# Nanobody design review: the Orchidvirus HicA-like toxin

The target is a HicA-like toxin from Orchidvirus, or possibly one domain of it. The site spans one face of a helix and the neighbouring strands, where hydrophobic side chains lie beside charged ones.

Target sequence: MANEPELVILTSSWEHRLKWEKIRSIAFAIGSDKDSGHSIYVTSHDGSDLTINVLTDLELVEKTIKYVHERRIPYQVRFKQ

Starting nanobody (VHH): EVQLVESGGGLVQPGGSLTLSCAASGSDFRIFIMAWYRQAPGKKRELVAGIFSIGVPFYMDSVKGRFTISRDNAKNSVYLQMNSLRAEDTAVYYCTAVATSRVTGRTEEYWGQGTLVTVSS

Structure prediction before any mutation:
Amino acid sequence: MANEPELVILTSSWEHRLKWEKIRSIAFAIGSDKDSGHSIYVTSHDGSDLTINVLTDLELVEKTIKYVHERRIPYQVRFKQ
Amino acid sequence: EVQLVESGGGLVQPGGSLTLSCAASGSDFRIFIMAWYRQAPGKKRELVAGIFSIGVPFYMDSVKGRFTISRDNAKNSVYLQMNSLRAEDTAVYYCTAVATSRVTGRTEEYWGQGTLVTVSS
Repeated sequence: MANEPELVILTSSWEHRLKWEKIRSIAFAIGSDKDSGHSIYVTSHDGSDLTINVLTDLELVEKTIKYVHERRIPYQVRFKQ
Repeated sequence: EVQLVESGGGLVQPGGSLTLSCAASGSDFRIFIMAWYRQAPGKKRELVAGIFSIGVPFYMDSVKGRFTISRDNAKNSVYLQMNSLRAEDTAVYYCTAVATSRVTGRTEEYWGQGTLVTVSS
């Protein structure tokens, strides 16, 4: 059985695979009104940034927070500007 | 089907405190994400605070440090403790729940009827 070497984020259109060892921190940005989209910002140890737009799928945000929390990756949750 | 019942609204003086409660009920309901929205006269409805099923809260900037959201999963209830209230906090506050059907995989959003909070001298 393969272990989970990667964080996998499945949006409706895309699959994002990120090696856990390369992730420095993650920010979860929640849309500030009902129709605003949510985003996941991944900062890597090499200084690169990845933005994942998850539309209005707050459930995907929660699943991702659960995985990140279990792996003890630093994270924060904020409202999107 | 999920039903949400808010309580705890009322009239309070500036600087005062108030606790809002929201109880969720319904067969096959699974509380996933709970949130409070508010709508003041002439303004858009806005997300005030939310809390994920794992207990992680999030807040709009203007209420951080003054409002605290919490949940009791055993009672399917969520609470909003509002401290240091200001006139601009006057609004109808709505409890919402986001749940995913395990059968269809669709995300559904449920709304309570609202509870009025008035902050006035």

All structures and changes in binding described here come from a computer model's assessment of predicted interfaces, and none is measured. Residues are numbered sequentially along each chain, without an antibody numbering scheme.

At the start, binder F52 in CDR2 sits between helix and strands, against target I30, V61, E62, I65 and V77, while binder S53 hydrogen-bonds to target E62. Binder V56 meets target Y75, and binder F58 covers target V77 and F79. The nanobody's framework residues L47 and M60 also touch F79. In CDR1, binder F32 lies against target E59 and E62, and binder I33 against target L58. Each mutant is built on the current lead, initially this design, and compared with it.

## CDR1 and CDR3 at the flanks of the site

The mutant I33->T, F58->Y, E109->G scores below the starting design, which stays the lead. The model cannot place it reliably, so its contacts are unknown. Added hydroxyls may suit the hydrophobic target L58, V77 and F79 poorly, and glycine may loosen CDR3, but these effects cannot be separated.

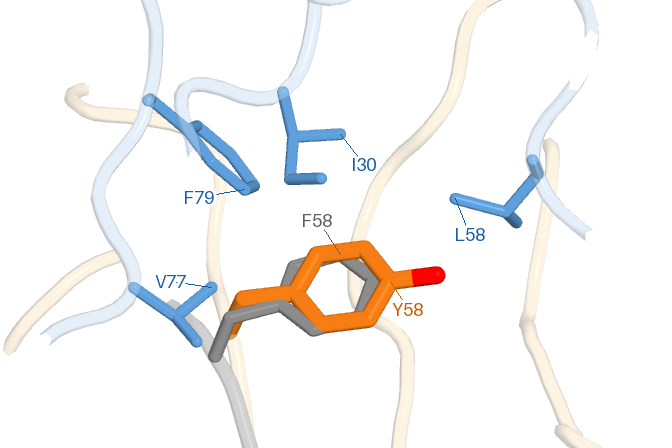
F58->Y is shown near target I30, L58, V77 and F79, with the old side chain in gray, the new one in orange and target residues in blue. The close-ups each come from a single predicted structure, whose polar contacts are dashed; the description keeps to bonds found in a majority of the models.

The mutant F32->E, T107->S, E109->Q scores far above the starting design and becomes the current lead. Binder E109 only grazes target K34, whereas Q109 rests against target S32 and F79 and forms a backbone-to-backbone hydrogen bond with S32. Binder S107 brushes target D33 and K34, where threonine has no stable contact. Binder E32 touches target L58 but lies close to the like charge of target E62.

The pose also shifts, bringing binder I54 against target E62, binder V56 against target H69, and binder P57 into a backbone hydrogen bond with target Y75. The gain plausibly reflects this broader fit, though no single replacement can be credited. All three carry forward.

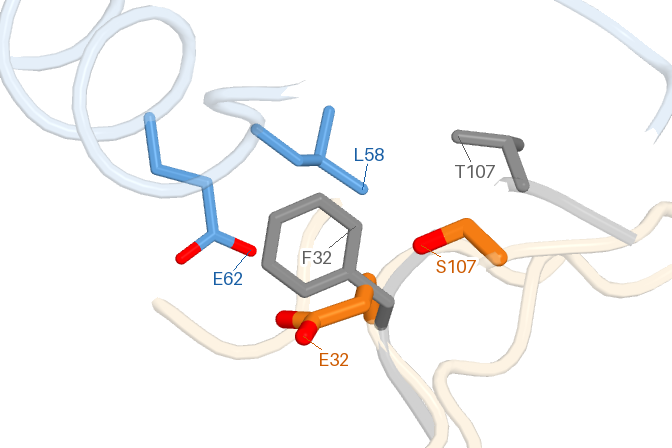
F32->E and T107->S appear with target L58 and E62, the old binder superimposed on the new pose.

## Contacts along the target's strands

With R30->N and F58->L, the nanobody is far less likely to bind, by the model, than the current lead. Binder position 30 loses a faint contact with target E62. The new leucine still reaches target V77 and F79 and adds I30, but the pose moves and binder I33 leaves its place on target I30 and F79. Keeping position 58 hydrophobic is not enough to preserve the fit in this pair.

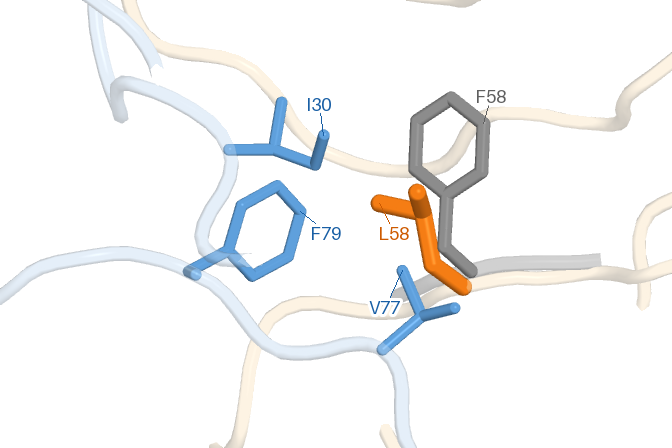
F58->L is drawn with target I30, V77 and F79, the old binder overlaid on the new pose.

Pairing P57->N with F58->L underperforms heavily in silico. No dependable pose emerges. In the lead, binder P57 makes the backbone bond to target Y75 and binder F58 covers target V77 and F79. Removing both proline's rigidity and the aromatic ring may unsettle this stretch of CDR2.

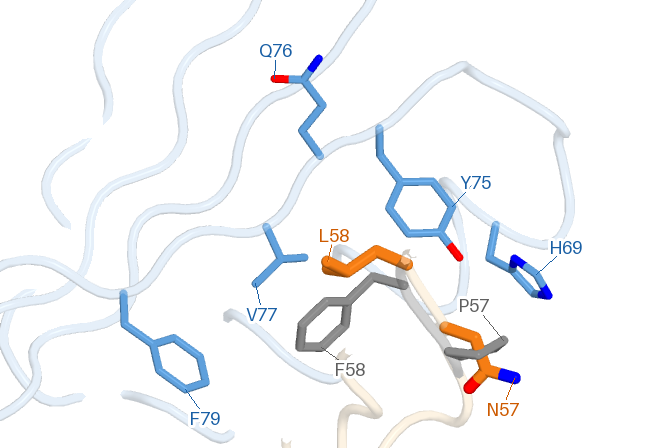
P57->N and F58->L are laid onto the lead's pose beside target H69, Y75, Q76, V77 and F79.

The combination E32->F, A99->V, Q109->E scores far below the lead. Binder F32 finds no stable partner, and V99 only grazes target E59. Binder E109 forms a salt bridge with target K34 in place of glutamine's contacts with target S32 and F79. As the pose shifts, binder I33 and A35 also leave F79, which suggests that a new charge pair does not repay the lost packing.

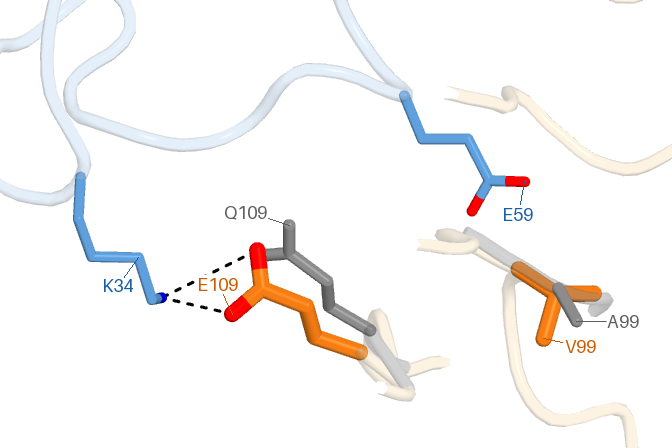
Q109->E and A99->V are shown with target K34 and E59, the old binder fitted to the new pose.

A mutant carrying I54->E, P57->M and F58->Y is much less likely to bind, by the model. Its placement is uncertain. In the lead, binder I54 lies against target E62 and K66, so a glutamate there could be repelled by one even if attracted by the other. The other replacements remove the proline and add a hydroxyl near the hydrophobic strand surface, and either could contribute.

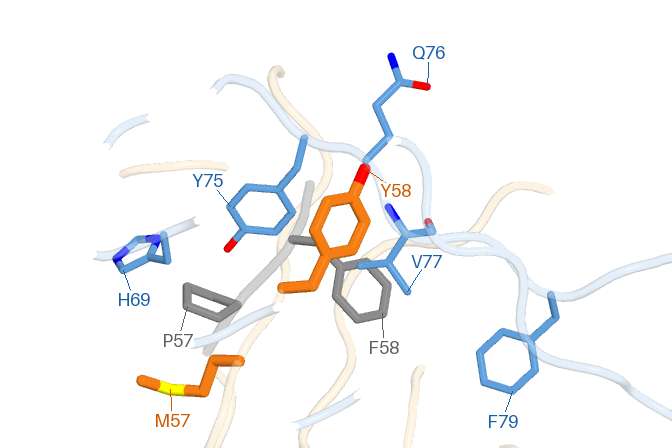
F58->Y and P57->M appear beside target H69, Y75, Q76, V77 and F79.

## CDR1 and CDR2 around the helix

Together, I33->P and S107->N score far below the lead. Binder I33 contacts target I30 and F79, but in the shifted pose P33 sits against L58 and E62 on the target helix. Binder position 107 likewise moves from target D33 and K34 to the helix at E59. Proline may reshape CDR1, although its effect is not isolated.

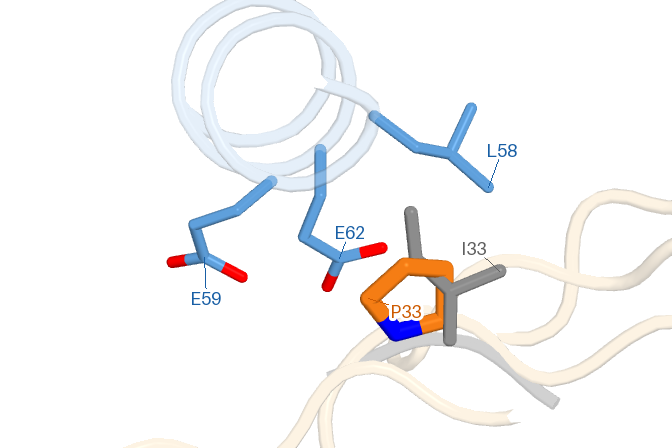
I33->P is drawn with target L58, E59 and E62, the old binder superimposed on the new pose.

The mutant I54->L, V56->Y, R106->K underperforms the lead in silico. Binder L54 keeps target E62 and adds a backbone hydrogen bond to it, but loses target K66. Binder Y56 holds target I65 and H69 while exchanging Y75 for K66, so the larger ring may bridge helix and strand less well than valine. Binder K106 still touches target K34 but lacks arginine's salt bridge to target D35, a loss that need not be the cause.

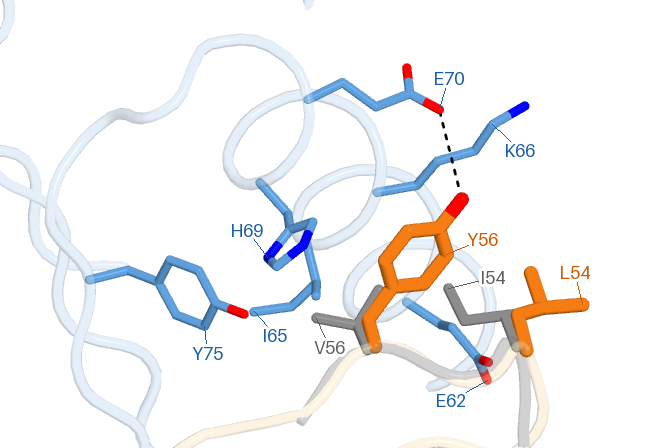
V56->Y and I54->L are shown among target E62, I65, K66, H69, E70 and Y75.

With E32->Y and I54->R, the design scores below the lead. Binder Y32 has no lasting contact, while R54 forms a salt bridge with target E59. The pose shifts so that binder positions 54, 55 and 56 make backbone hydrogen bonds to target E62. Meanwhile, binder V56 leaves target H69 and Y75, and binder P57 loses its bond to Y75. Drawing CDR2 toward the acidic part of the helix appears to cost more than it returns.

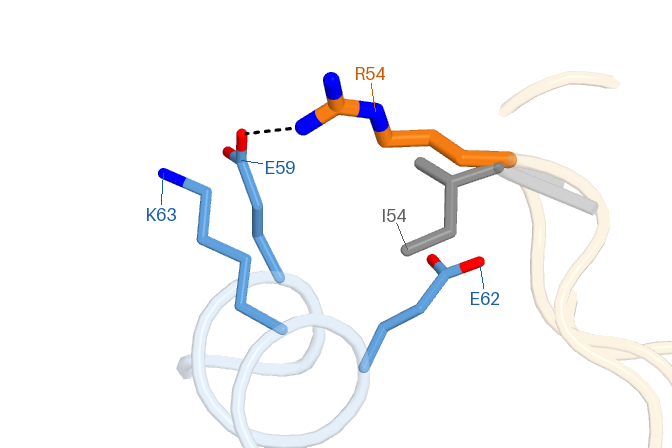
I54->R appears with target E59, E62 and K63, the old binder overlaid on the new pose.

## CDR3 and the target loop

The pair E108->Q, Q109->T makes binding far less likely, by the model. The nanobody adopts a different pose. Binder position 108 gives up target K34 for a glancing contact with E59, and binder T109 retains none of glutamine's contacts with target S32 and F79. This segment of CDR3 may help set the orientation of the whole binder.

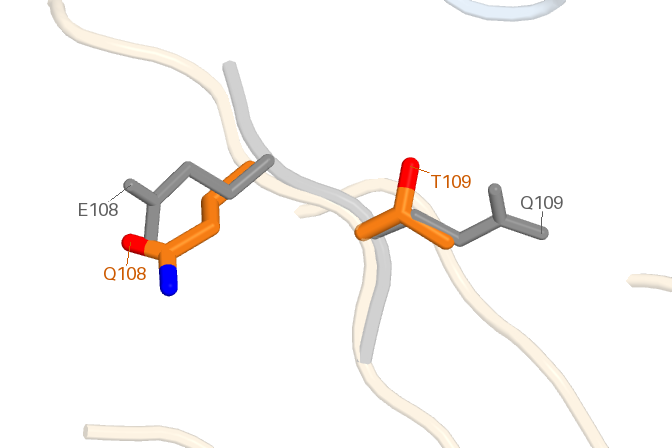
Q109->T and E108->Q are shown with the old binder laid onto the new pose and no target residue near enough to draw.

Combining F52->L with Q109->S scores far below the lead. The model settles on no reliable arrangement. Both side chains shrink at well-connected positions: in the lead, binder F52 lies on target V61, E62 and I65, and binder Q109 on target S32 and F79. Reduced packing at either could explain the drop.

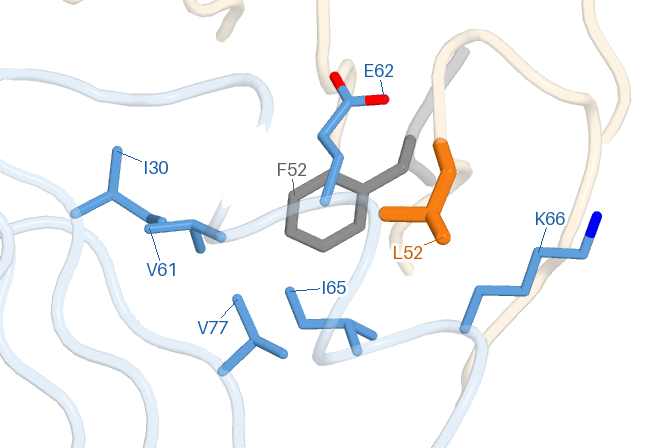
F52->L is drawn among target I30, V61, E62, I65, K66 and V77.

The mutant I33->V, P57->A, Q109->R underperforms by a wide margin in silico. In a shifted pose, binder V33 contacts target L58 and E62 on the helix instead of the strands. Binder A57 loses the bond to target Y75, and binder R109 merely brushes target L58. Alanine retains the backbone atoms needed for that bond, so the loss probably reflects a change in loop shape or position.

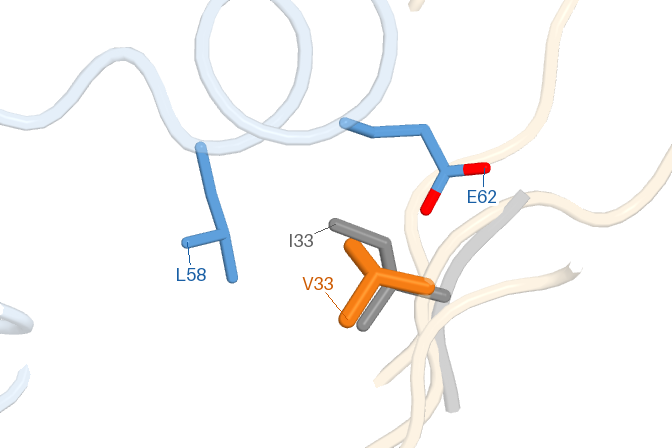
I33->V appears beside target L58 and E62, the old binder fitted to the new pose.

## The surface from the helix to target F79

With F52->M and V56->L, the nanobody scores far below the lead. It has no trustworthy pose, although both replacements remain hydrophobic. Shape may therefore matter here: the lead presents a flat ring to target V61, E62 and I65, and a compact valine to target I65, H69 and Y75.

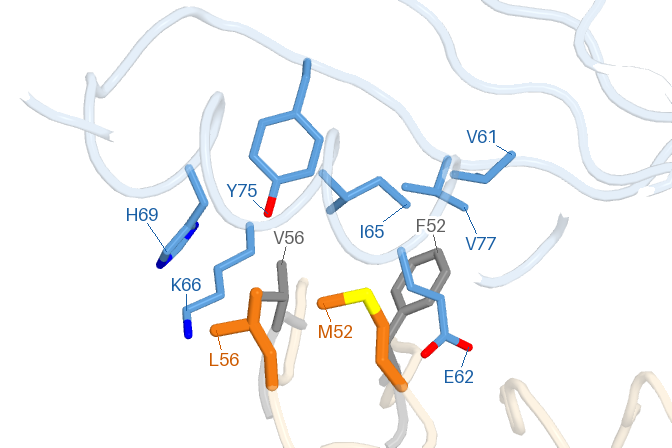
F52->M and V56->L are shown with target V61, E62, I65, K66, H69, Y75 and V77.

Introducing E32->L, P57->E and E108->Y leaves the design much less likely to bind, by the model. Its contacts cannot be assigned. In the lead, these positions meet target L58, Y75 and K34, respectively. Every mutant lacking binder P57 has scored poorly, making that loss a suspect, though it is never tested alone.

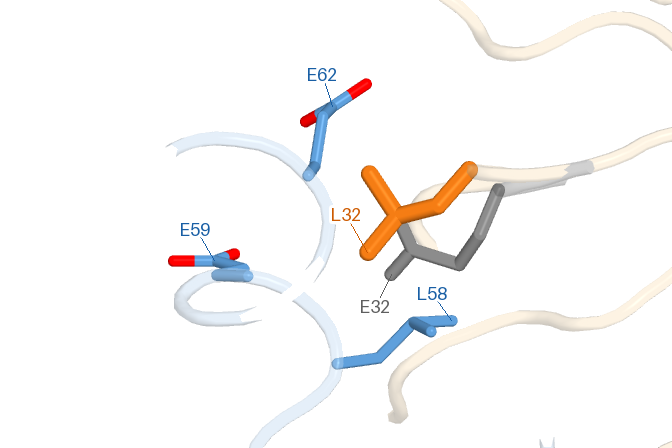
E32->L is drawn near target L58, E59 and E62.

The pair V56->M, V98->Y strongly underperforms in silico. Again the model finds no convincing placement. The lead's V56 fits against target I65, H69 and Y75, and its V98 against target F79. Longer or bulkier side chains may crowd these spots.

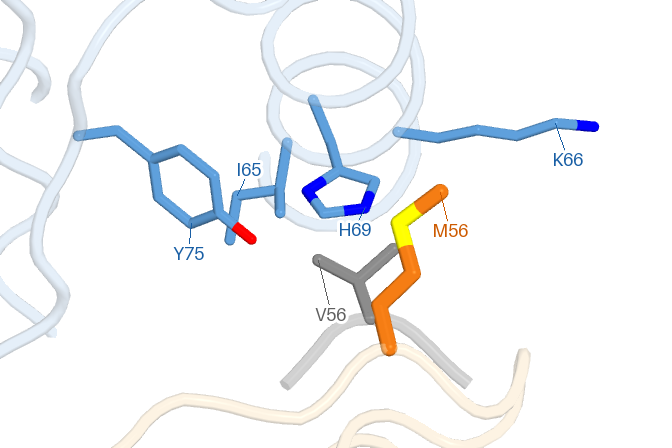
V56->M appears among target I65, K66, H69 and Y75.

A mutant with A35->Y and V98->F scores far below the lead. Both small binder residues originally touch target F79, whereas both aromatic replacements end up on target L58. The shift also takes binder I33 off target I30 and F79. A reasonable inference is that the new rings fill the space F79 needs.

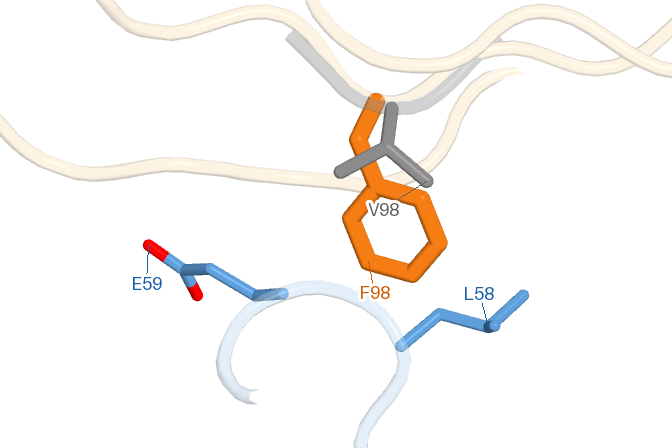
V98->F is shown with target L58 and E59, the old binder superimposed on the new pose.

## The rim near target E62 and K34

A mutant with I54->V and R106->S scores above the lead and replaces it, carrying both replacements forward. Binder V54 keeps contact with target E62 and K66. Binder S106 gives up the salt bridge to target D35 and only brushes K34, but neighbouring binder S107 gains a backbone-to-backbone hydrogen bond with target K34. Target E62 also gains packing from binder E32 and a backbone hydrogen bond from binder S53. The smaller side chains may let the loops settle closer, though their contributions cannot be separated.

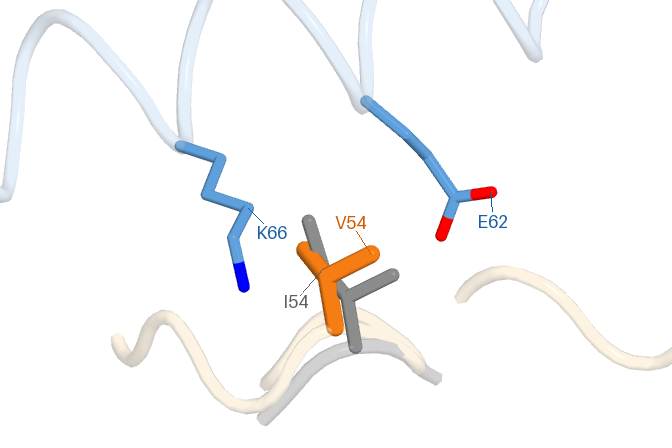
I54->V is drawn beside target E62 and K66.

The pair E32->F, E108->Y scores about level with the current lead, which is retained. Binder F32 loses the contacts with target L58 and E62, and binder Y108 just grazes target S32. The backbone bonds from binder S53 to target E62 and from binder Q109 to target S32 disappear. New packing may compensate: binder I33 reaches target L58, binder F52 reaches target I30, and binder V56 takes over target K66 from V54.

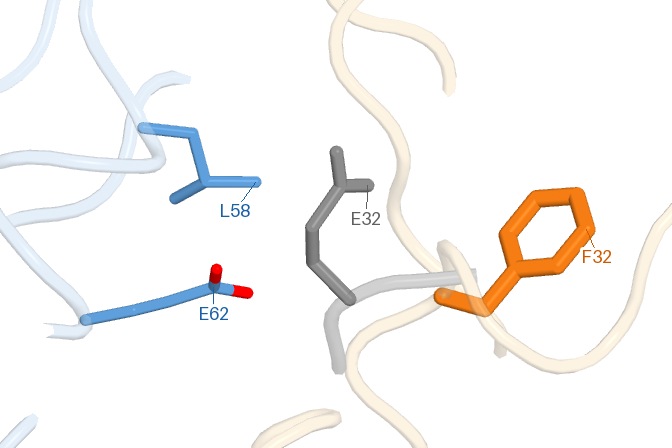
E32->F appears with target L58 and E62.

## The whole interface

The best design overall carries F32->E, I54->V, R106->S, T107->S and E109->Q. It scores far above the starting nanobody, and its interface is predicted with confidence.

Final sequence: EVQLVESGGGLVQPGGSLTLSCAASGSDFRIEIMAWYRQAPGKKRELVAGIFSVGVPFYMDSVKGRFTISRDNAKNSVYLQMNSLRAEDTAVYYCTAVATSRVTGSSEQYWGQGTLVTVSS

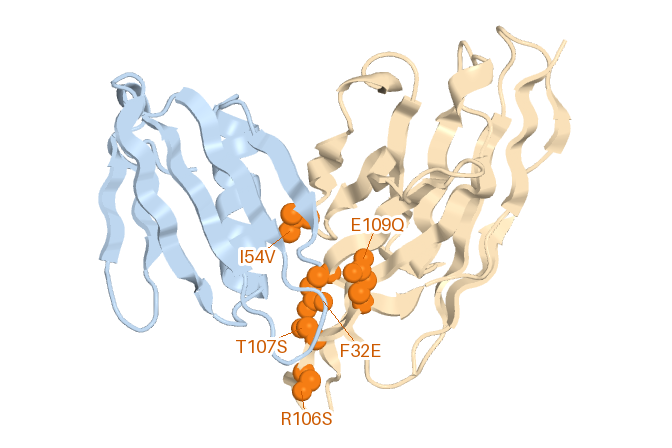
The final complex is shown with the target in pale blue, the binder in pale orange and side chains that differ from the start as orange spheres.

## What this target wants from a binder

The predictions favor a binder that holds the target's helix, strands and loop together. Every mutant combines replacements, so preferences at individual positions remain inferences.

CDR2 carries much of the interface. The model favors phenylalanine at binder 52 against target V61, E62, I65 and V77, and at binder 58 against target V77 and F79. Between them, it favors S53 hydrogen-bonded to target E62, compact valines at 54 and 56, and P57 with its backbone bonded to target Y75.

Around target F79, the preferred binder residues are I33, a small A35, framework Y37 and a neutral Q109, with position 98 kept compact. Serines at binder 106 and 107 accompany backbone pairing with the target loop. Binder positions 32 and 108 look more tolerant, since aromatic residues at both leave the best design's standing about unchanged.

The predictions argue against added bulk at binder 35, 56 and 98, against replacing binder F52, P57 or F58, and against poses that pull binder I33 off target F79 or CDR2 off target Y75. Individual polar contacts are a poor guide: new salt bridges and the S53 backbone bond both appear in mutants that underperform, while the best design gives up a salt bridge. Such contacts seem worth adding only when the packing across the strands survives.